# Minibinder variants against a Prevotellaceae lipocalin-like protein

The target is a lipocalin-like domain-containing protein from Prevotellaceae.

Target sequence: MKKTAILTLFLGLFATCCFAQEERKAFSGYIYNDEFETYLRINFYDQDVTIPGQDLYGELPGYLGKKNNSFCWVITSCKIKSENEAEMQLINDFGSEDLTATLIRKNDSTYILRQDEGSTLKVPRKGKWAKLPKTLEFKRNVK

Starting binder sequence: MTEREKLEQAYGQAQIDLEKAQGLIRLLKKEYAEGKEVASFIAKLIKKYERRKKELKVEIVELAEELAQ

Predicted starting complex, target first:
Amino acid sequence: MKKTAILTLFLGLFATCCFAQEERKAFSGYIYNDEFETYLRINFYDQDVTIPGQDLYGELPGYLGKKNNSFCWVITSCKIKSENEAEMQLINDFGSEDLTATLIRKNDSTYILRQDEGSTLKVPRKGKWAKLPKTLEFKRNVK
Amino acid sequence: MTEREKLEQAYGQAQIDLEKAQGLIRLLKKEYAEGKEVASFIAKLIKKYERRKKELKVEIVELAEELAQ
Repeated sequence: MKKTAILTLFLGLFATCCFAQEERKAFSGYIYNDEFETYLRINFYDQDVTIPGQDLYGELPGYLGKKNNSFCWVITSCKIKSENEAEMQLINDFGSEDLTATLIRKNDSTYILRQDEGSTLKVPRKGKWAKLPKTLEFKRNVK
Repeated sequence: MTEREKLEQAYGQAQIDLEKAQGLIRLLKKEYAEGKEVASFIAKLIKKYERRKKELKVEIVELAEELAQ
């Protein structure tokens, strides 16, 4: 009787701890796309991300950026739907375009960014603006 | 880099940031009026960028005065 109740409490506590760790890990950190040389820096849990070298935007759920470039798309809101899915809203750095998008976690290292409604994400590439595909793969450990 | 070149860079950056703040405020106000689910968070962002806009306007005037020397 008592052993069964203790095991149930232990399993419940263990499951809760594991879920919290995976949720925190899942939508926190850096993920990269090498083809477009762009990255997402996010923390959908604490929403305390700042853009390096730019005081304007303050603390955010995250941003889409490019190495060695002042370019960004600002994430203005987010909603974690599950351990494998989060919704977000993005505005470009000049506030002229916005969209909704979904970040889908396929596994610990692979994410899909899907653009949903609004404008198309664009990044600087080879002196021009390149539109991102509607779905684009990002990798967590591709530094 | 010379002191004047540093001032010119700061002046240019402040003008860019002002344009960005104005755009962000305009779009966030539109989203707030649409009754988005996160309206209180959007209102906080609007207030933050309105303050930054006021600060940038002061900074731009001060830098313009220094560059006129």

All structures and binding effects described here are predicted by computation, not measured.

## Variant 1

Q: Are lysine in place of Glu19, leucine in place of Lys20 and methionine in place of Lys48 likely to make the binder stickier?

A: No, likely less sticky, so the starting design remains the incumbent. Originally, Glu19 and Lys20 in helix 1 lie against target Phe94, Lys20 also meets target Leu56 and forms a salt bridge with Asp93, and Lys48 in helix 2 only grazes the target. The variant cannot be placed reliably, and no single edit can be blamed.

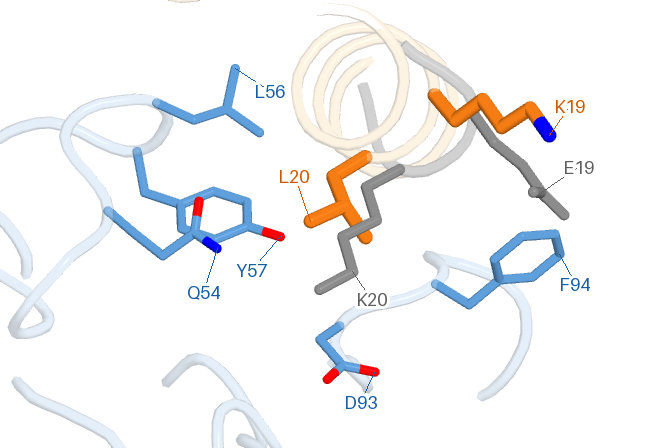
Leucine replacing Lys20 and lysine replacing Glu19, with old side chains gray, new ones orange, and target residues including Leu56, Asp93 and Phe94 blue. Each close-up shows one of several predicted models, with close polar atoms joined by dashes; the text follows the consensus of the predictions, so the two can differ.

## Variant 2

Q: Does glutamine in place of Tyr49 favour or disfavour binding?

A: It is predicted to disfavour binding and is dropped. Tyr49, in helix 2, rests against target Tyr57 and hydrogen-bonds to its backbone. With glutamine no dependable complex emerges, perhaps because the smaller side chain cannot supply both contacts.

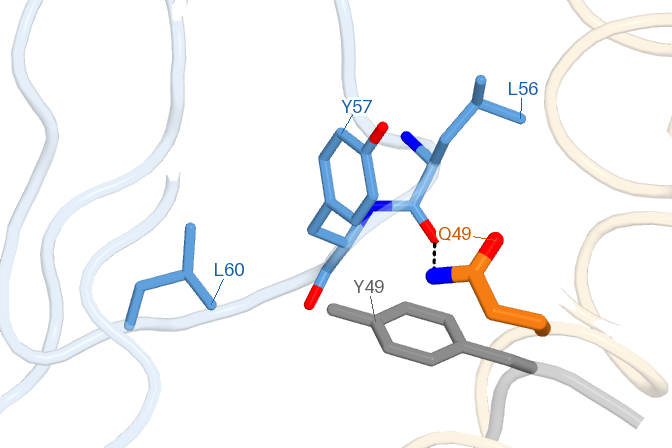
Glutamine replacing Tyr49, near target Leu56, Tyr57 and Leu60.

## Variant 3

Q: Is glutamate in place of Arg26 positive, negative or null for affinity?

A: Negative, most likely, so arginine stays. Arg26, in helix 1, has no lasting target contact, so contacts do not explain why the variant's placement becomes uncertain. Added negative charge may suit this acidic target patch poorly.

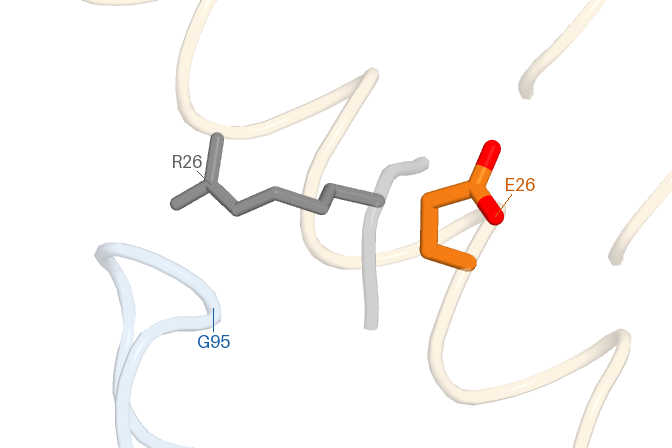
Glutamate replacing Arg26, near target Gly95.

## Variant 4

Q: Should lysine in place of Glu31 be avoided?

A: No, it boosts predicted binding and joins the incumbent. In helix 1, Glu31 holds a negative charge near target Asp98. Lysine forms a salt bridge there and hydrogen-bonds to target Gln89. Turning repulsion into attraction probably outweighs losses elsewhere, including binder Glu37's salt bridge to target Lys79, which it trades for a hydrogen bond to Gln89.

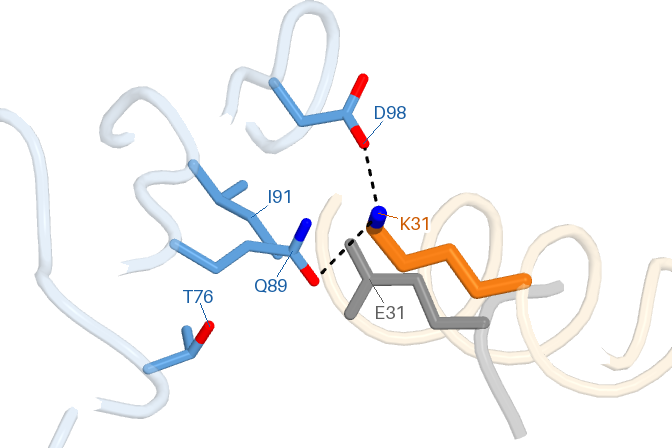
Lysine replacing Glu31, near target Gln89, Ile91 and Asp98.

## Variant 5

Q: Is the variant with methionine in place of Arg52 a stronger binder than the incumbent?

A: No, it is modelled as weaker and is discarded. Both side chains reach from helix 2 to target Leu56, while contact with target Ile91 passes from binder Leu24 to Leu28. These contacts offer no clear explanation.

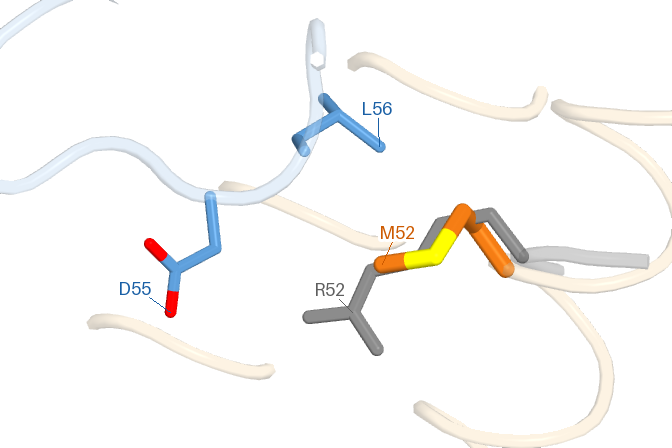
Methionine replacing Arg52, near target Asp55 and Leu56.

## Variant 6

Q: Does leucine in place of Gly23 render the binder less effective?

A: Yes, far less effective by prediction, so glycine stays. Gly23, in helix 1, just brushes target Phe94 and Gly95. Leucine yields no trustworthy complex, suggesting that the helix passes too close to this loop to fit a bulky side chain.

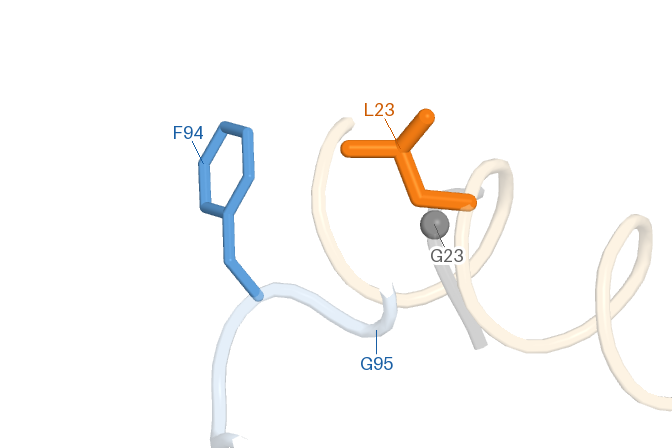
Leucine replacing Gly23, near target Phe94 and Gly95.

## Variant 7

Q: Is arginine in place of Leu27 likely to make the binder stickier?

A: Yes, likely stickier, and the edit is kept. From helix 1, arginine retains leucine's contacts with target Ile91, Gly95 and Asp98, adding hydrogen bonds to the Gly95 and Ser96 backbone and a salt bridge with Asp98. A longer, more flexible side chain seems to engage this loop better.

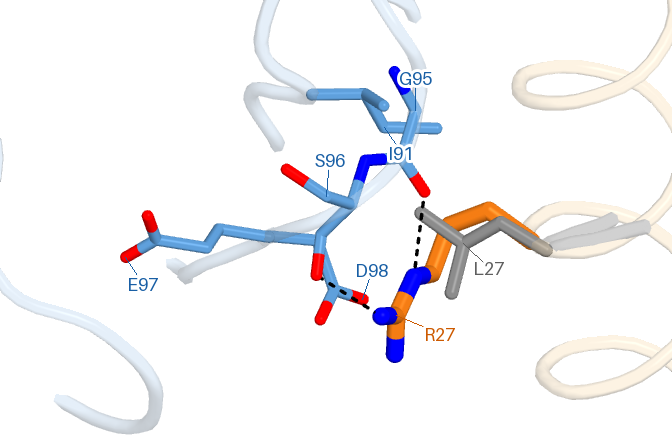
Arginine replacing Leu27, near target Ile91, Gly95, Ser96 and Asp98.

## Variant 8

Q: Do isoleucine in place of Lys20, asparagine in place of Lys48 and isoleucine in place of Arg52 favour or disfavour binding?

A: They strongly disfavour predicted binding and are dropped. In the incumbent, Lys20 touches target Leu56, Asp93 and Phe94, Lys48 hydrogen-bonds to the target backbone at Tyr57 and Glu59, and Arg52 meets target Leu56. The variant has no reliable placement, possibly through the combined loss of reach and positive charge.

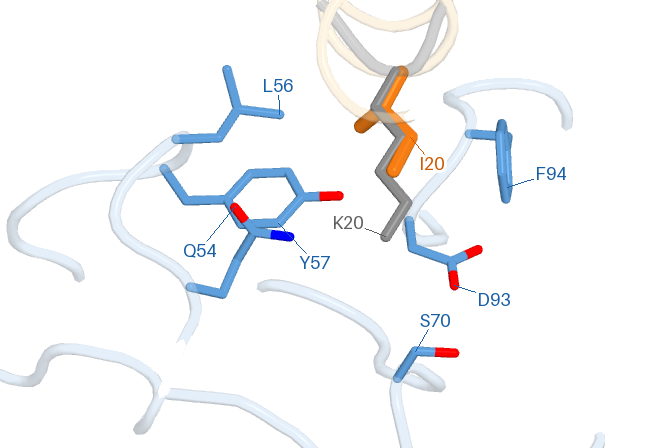
Isoleucine replacing Lys20, overlaid on the earlier pose near target Leu56, Asp93 and Phe94.

## Variant 9

Q: Are alanine in place of Glu19, glutamate in place of Leu28 and asparagine in place of Glu37 positive, negative or null for affinity?

A: Strongly negative, most likely, and the incumbent stands. Beforehand, Glu19 contacts target Phe94, Leu28 in helix 1 contacts target Ile91, and Glu37 in the binder's loop hydrogen-bonds to target Gln89. Afterwards the complex is uncertain. A charge beside hydrophobic Ile91 could be costly, but that edit is not tested alone.

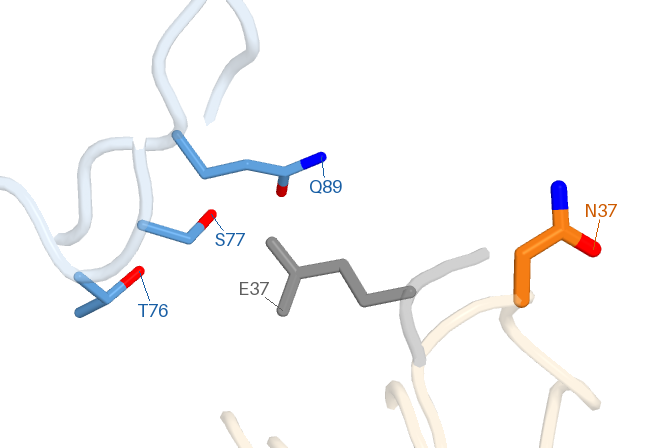
Asparagine replacing Glu37, overlaid on the earlier pose near target Thr76, Ser77 and Gln89.

## Variant 10

Q: Should tyrosine in place of Ala21 be avoided?

A: Not necessarily; it is predicted to be about neutral, though the incumbent keeps alanine. Ala21, in helix 1, hardly reaches target Leu56, whereas tyrosine presses against it and hydrogen-bonds to its backbone. Meanwhile binder Lys31 and Glu37 lose their hydrogen bonds to target Gln89, so gains and losses may cancel.

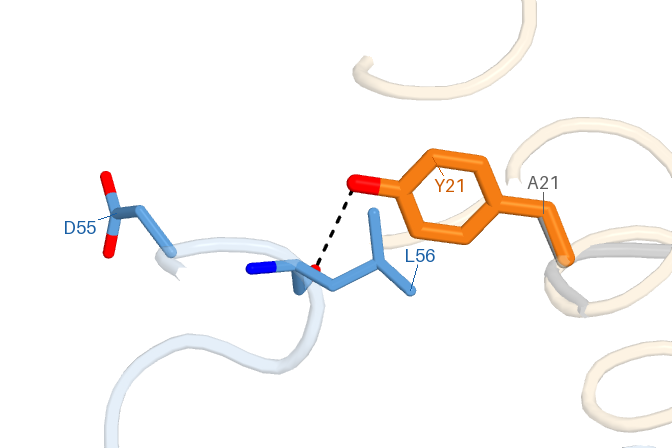
Tyrosine replacing Ala21, near target Asp55 and Leu56.

## Variant 11

Q: Is the variant with glutamine in place of Gly23 a stronger binder than the incumbent?

A: No, it is predicted to be weaker and is set aside. Glycine skims target Phe94 and Gly95, but with glutamine the binder sits differently and position 23 finds no consistent partner. Since nonpolar leucine also fares badly, size is the probable obstacle.

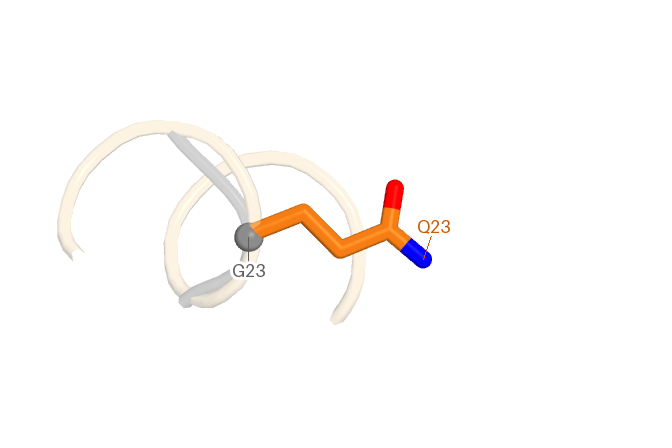
Glutamine replacing Gly23, with the old binder overlaid on the new pose and no target residue close enough to draw.

## Variant 12

Q: Does methionine in place of Glu19 render the binder less effective?

A: Yes, it is expected to be less effective, so glutamate stays. Glu19 leans on target Phe94, while methionine makes no persistent contact and the binder shifts position. A more hydrophobic side chain beside an aromatic ring apparently does not guarantee better packing.

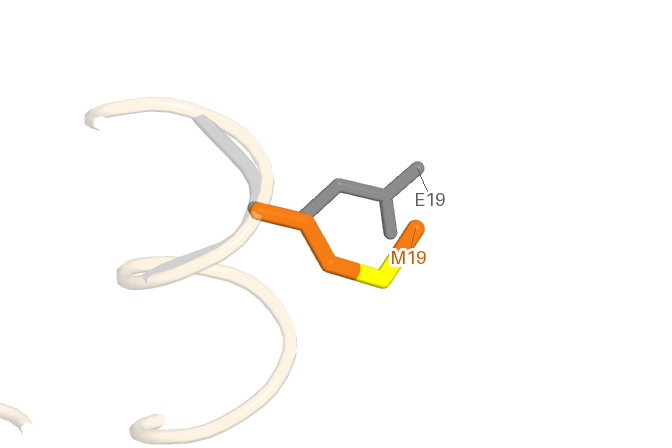
Methionine replacing Glu19, with the old binder overlaid on the new pose and no target residue within drawing range.

## Variant 13

Q: Is methionine in place of Arg27 likely to make the binder stickier?

A: Yes, likely stickier, making this the incumbent. Methionine gives up arginine's hydrogen bonds and salt bridge but still covers target Ile91, Gly95 and Asp98, and adds packing against Ser96 and Glu97. As both residues improve on leucine, a flexible fit along this loop may matter more than charge.

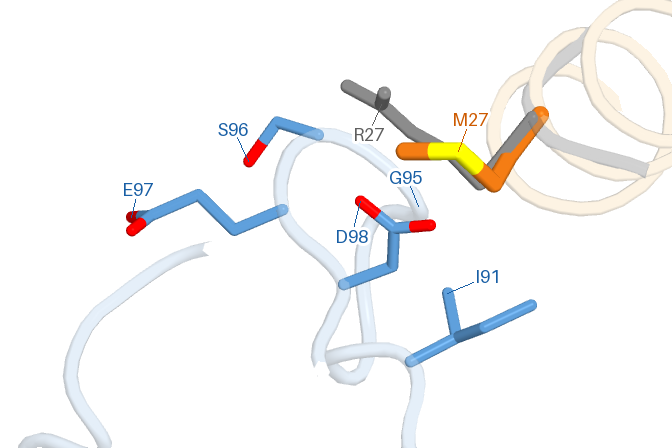
Methionine replacing Arg27, near target Ile91 and Gly95 through Asp98.

## Variant 14

Q: Do tyrosines in place of Lys20 and Ala21, with histidine in place of Lys31, favour or disfavour binding?

A: They strongly disfavour computed binding, and none is kept. The edits remove Lys20, which lies against target Leu56, Asp93 and Phe94, and Lys31, which bonds to target Gln89 and Asp98. No convincing complex results. Tyr21 alone is about neutral in an earlier incumbent, so the lost lysines or crowding between the tyrosines are likelier causes.

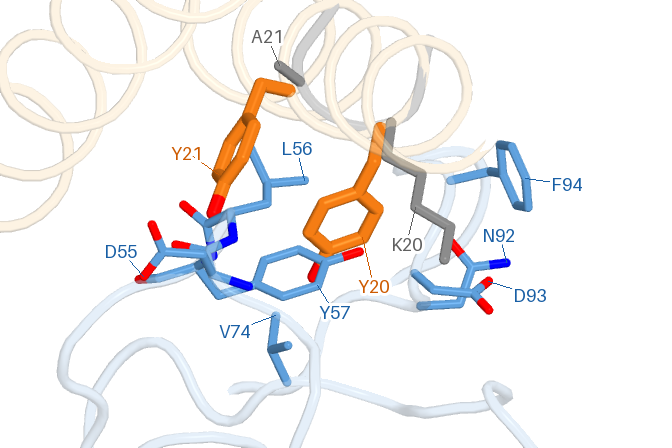
Tyrosines replacing Lys20 and Ala21, overlaid on the earlier pose near target Leu56, Tyr57, Asp93 and Phe94.

## Variant 15

Q: Are arginine in place of Gln13, lysine in place of Leu24 and histidine in place of Arg52 positive, negative or null for affinity?

A: Strongly negative, most likely, leaving the incumbent unchanged. In helix 1, Gln13 scarcely meets target Gln54 and Leu24 nestles against target Tyr57 and Ile91, while Arg52 in helix 2 hydrogen-bonds to target Leu56's backbone. The variant's placement is unreliable. Burying lysine among hydrophobic residues is a plausible cost, though the edits cannot be separated.

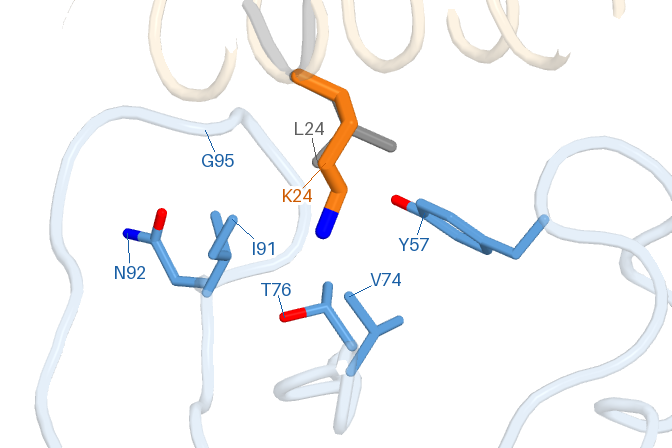
Lysine replacing Leu24, overlaid on the earlier pose near target Tyr57, Val74 and Ile91.

## Variant 16

Q: Should the combination of arginine in place of Met27, glycine in place of Glu37 and glutamine in place of Phe41 be avoided?

A: No, it boosts predicted binding, and all three edits are kept. Arg27 regains its bonds to target Gly95, Ser96 and Asp98, while Gly37 gives up the hydrogen bond to target Gln89. In helix 2, Phe41's packing against target Thr76 and Ser77 gives way to glutamine's hydrogen bonds with Ser77 and the Cys78 backbone. Arginine alone trails methionine, so the gain presumably depends on one or both accompanying edits.

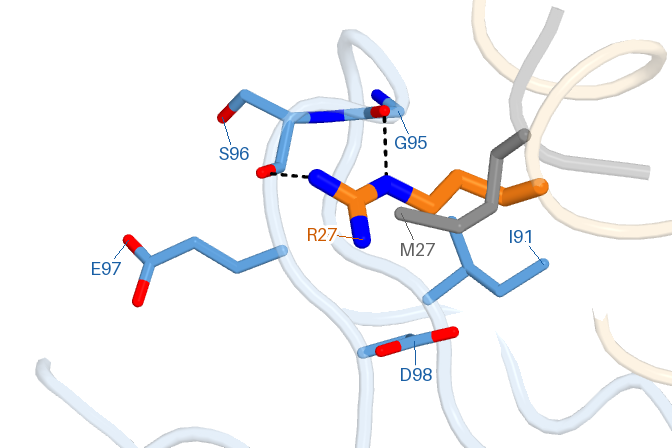
Arginine replacing Met27, near target Ile91 and Gly95 through Asp98.

## What this target wants from a binder

Variant 16 is the best overall and is predicted to bind far better than the start, from which it differs by Arg27, Lys31, Gly37 and Gln41.

Final sequence: MTEREKLEQAYGQAQIDLEKAQGLIRRLKKKYAEGKGVASQIAKLIKKYERRKKELKVEIVELAEELAQ

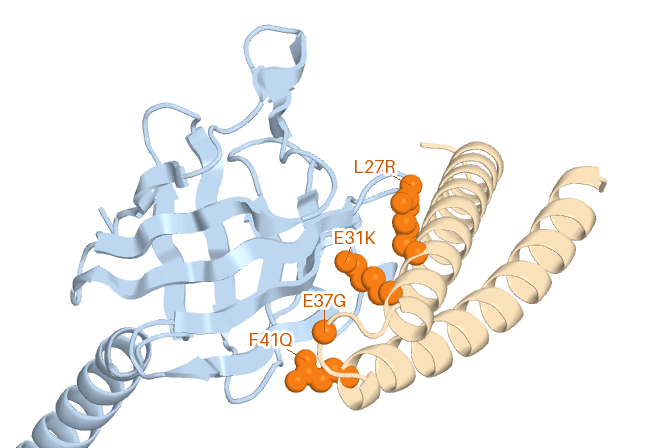
The whole final complex, with the target pale blue, the binder pale orange and side chains that differ from the start as orange spheres.

Along binder helix 1, the predictions favour lysine at 31 facing target Asp98 and a long, flexible methionine or arginine at 27 along the adjoining loop. Hydrophobic Leu24 and Leu28 cover target Ile91, while binder Ile16, Glu19 and Lys20 gather around target Phe94. Glycine at 23 appears to leave that target loop room.

Along helix 2, they favour aromatic Tyr49 against target Tyr57 and long, basic Arg52 against target Leu56, with binder Lys48 bonding to nearby target backbone. Polar Gln41 beside target Ser77 is supported only together with Gly37 and Arg27.

The predictions argue against bulk at binder position 23, glutamate at 26 or 31, methionine at 19 or 52, and glutamine at 49. Replacing Lys20 or putting charge at 24 or 28 also looks unfavourable, although that evidence comes only from combined edits.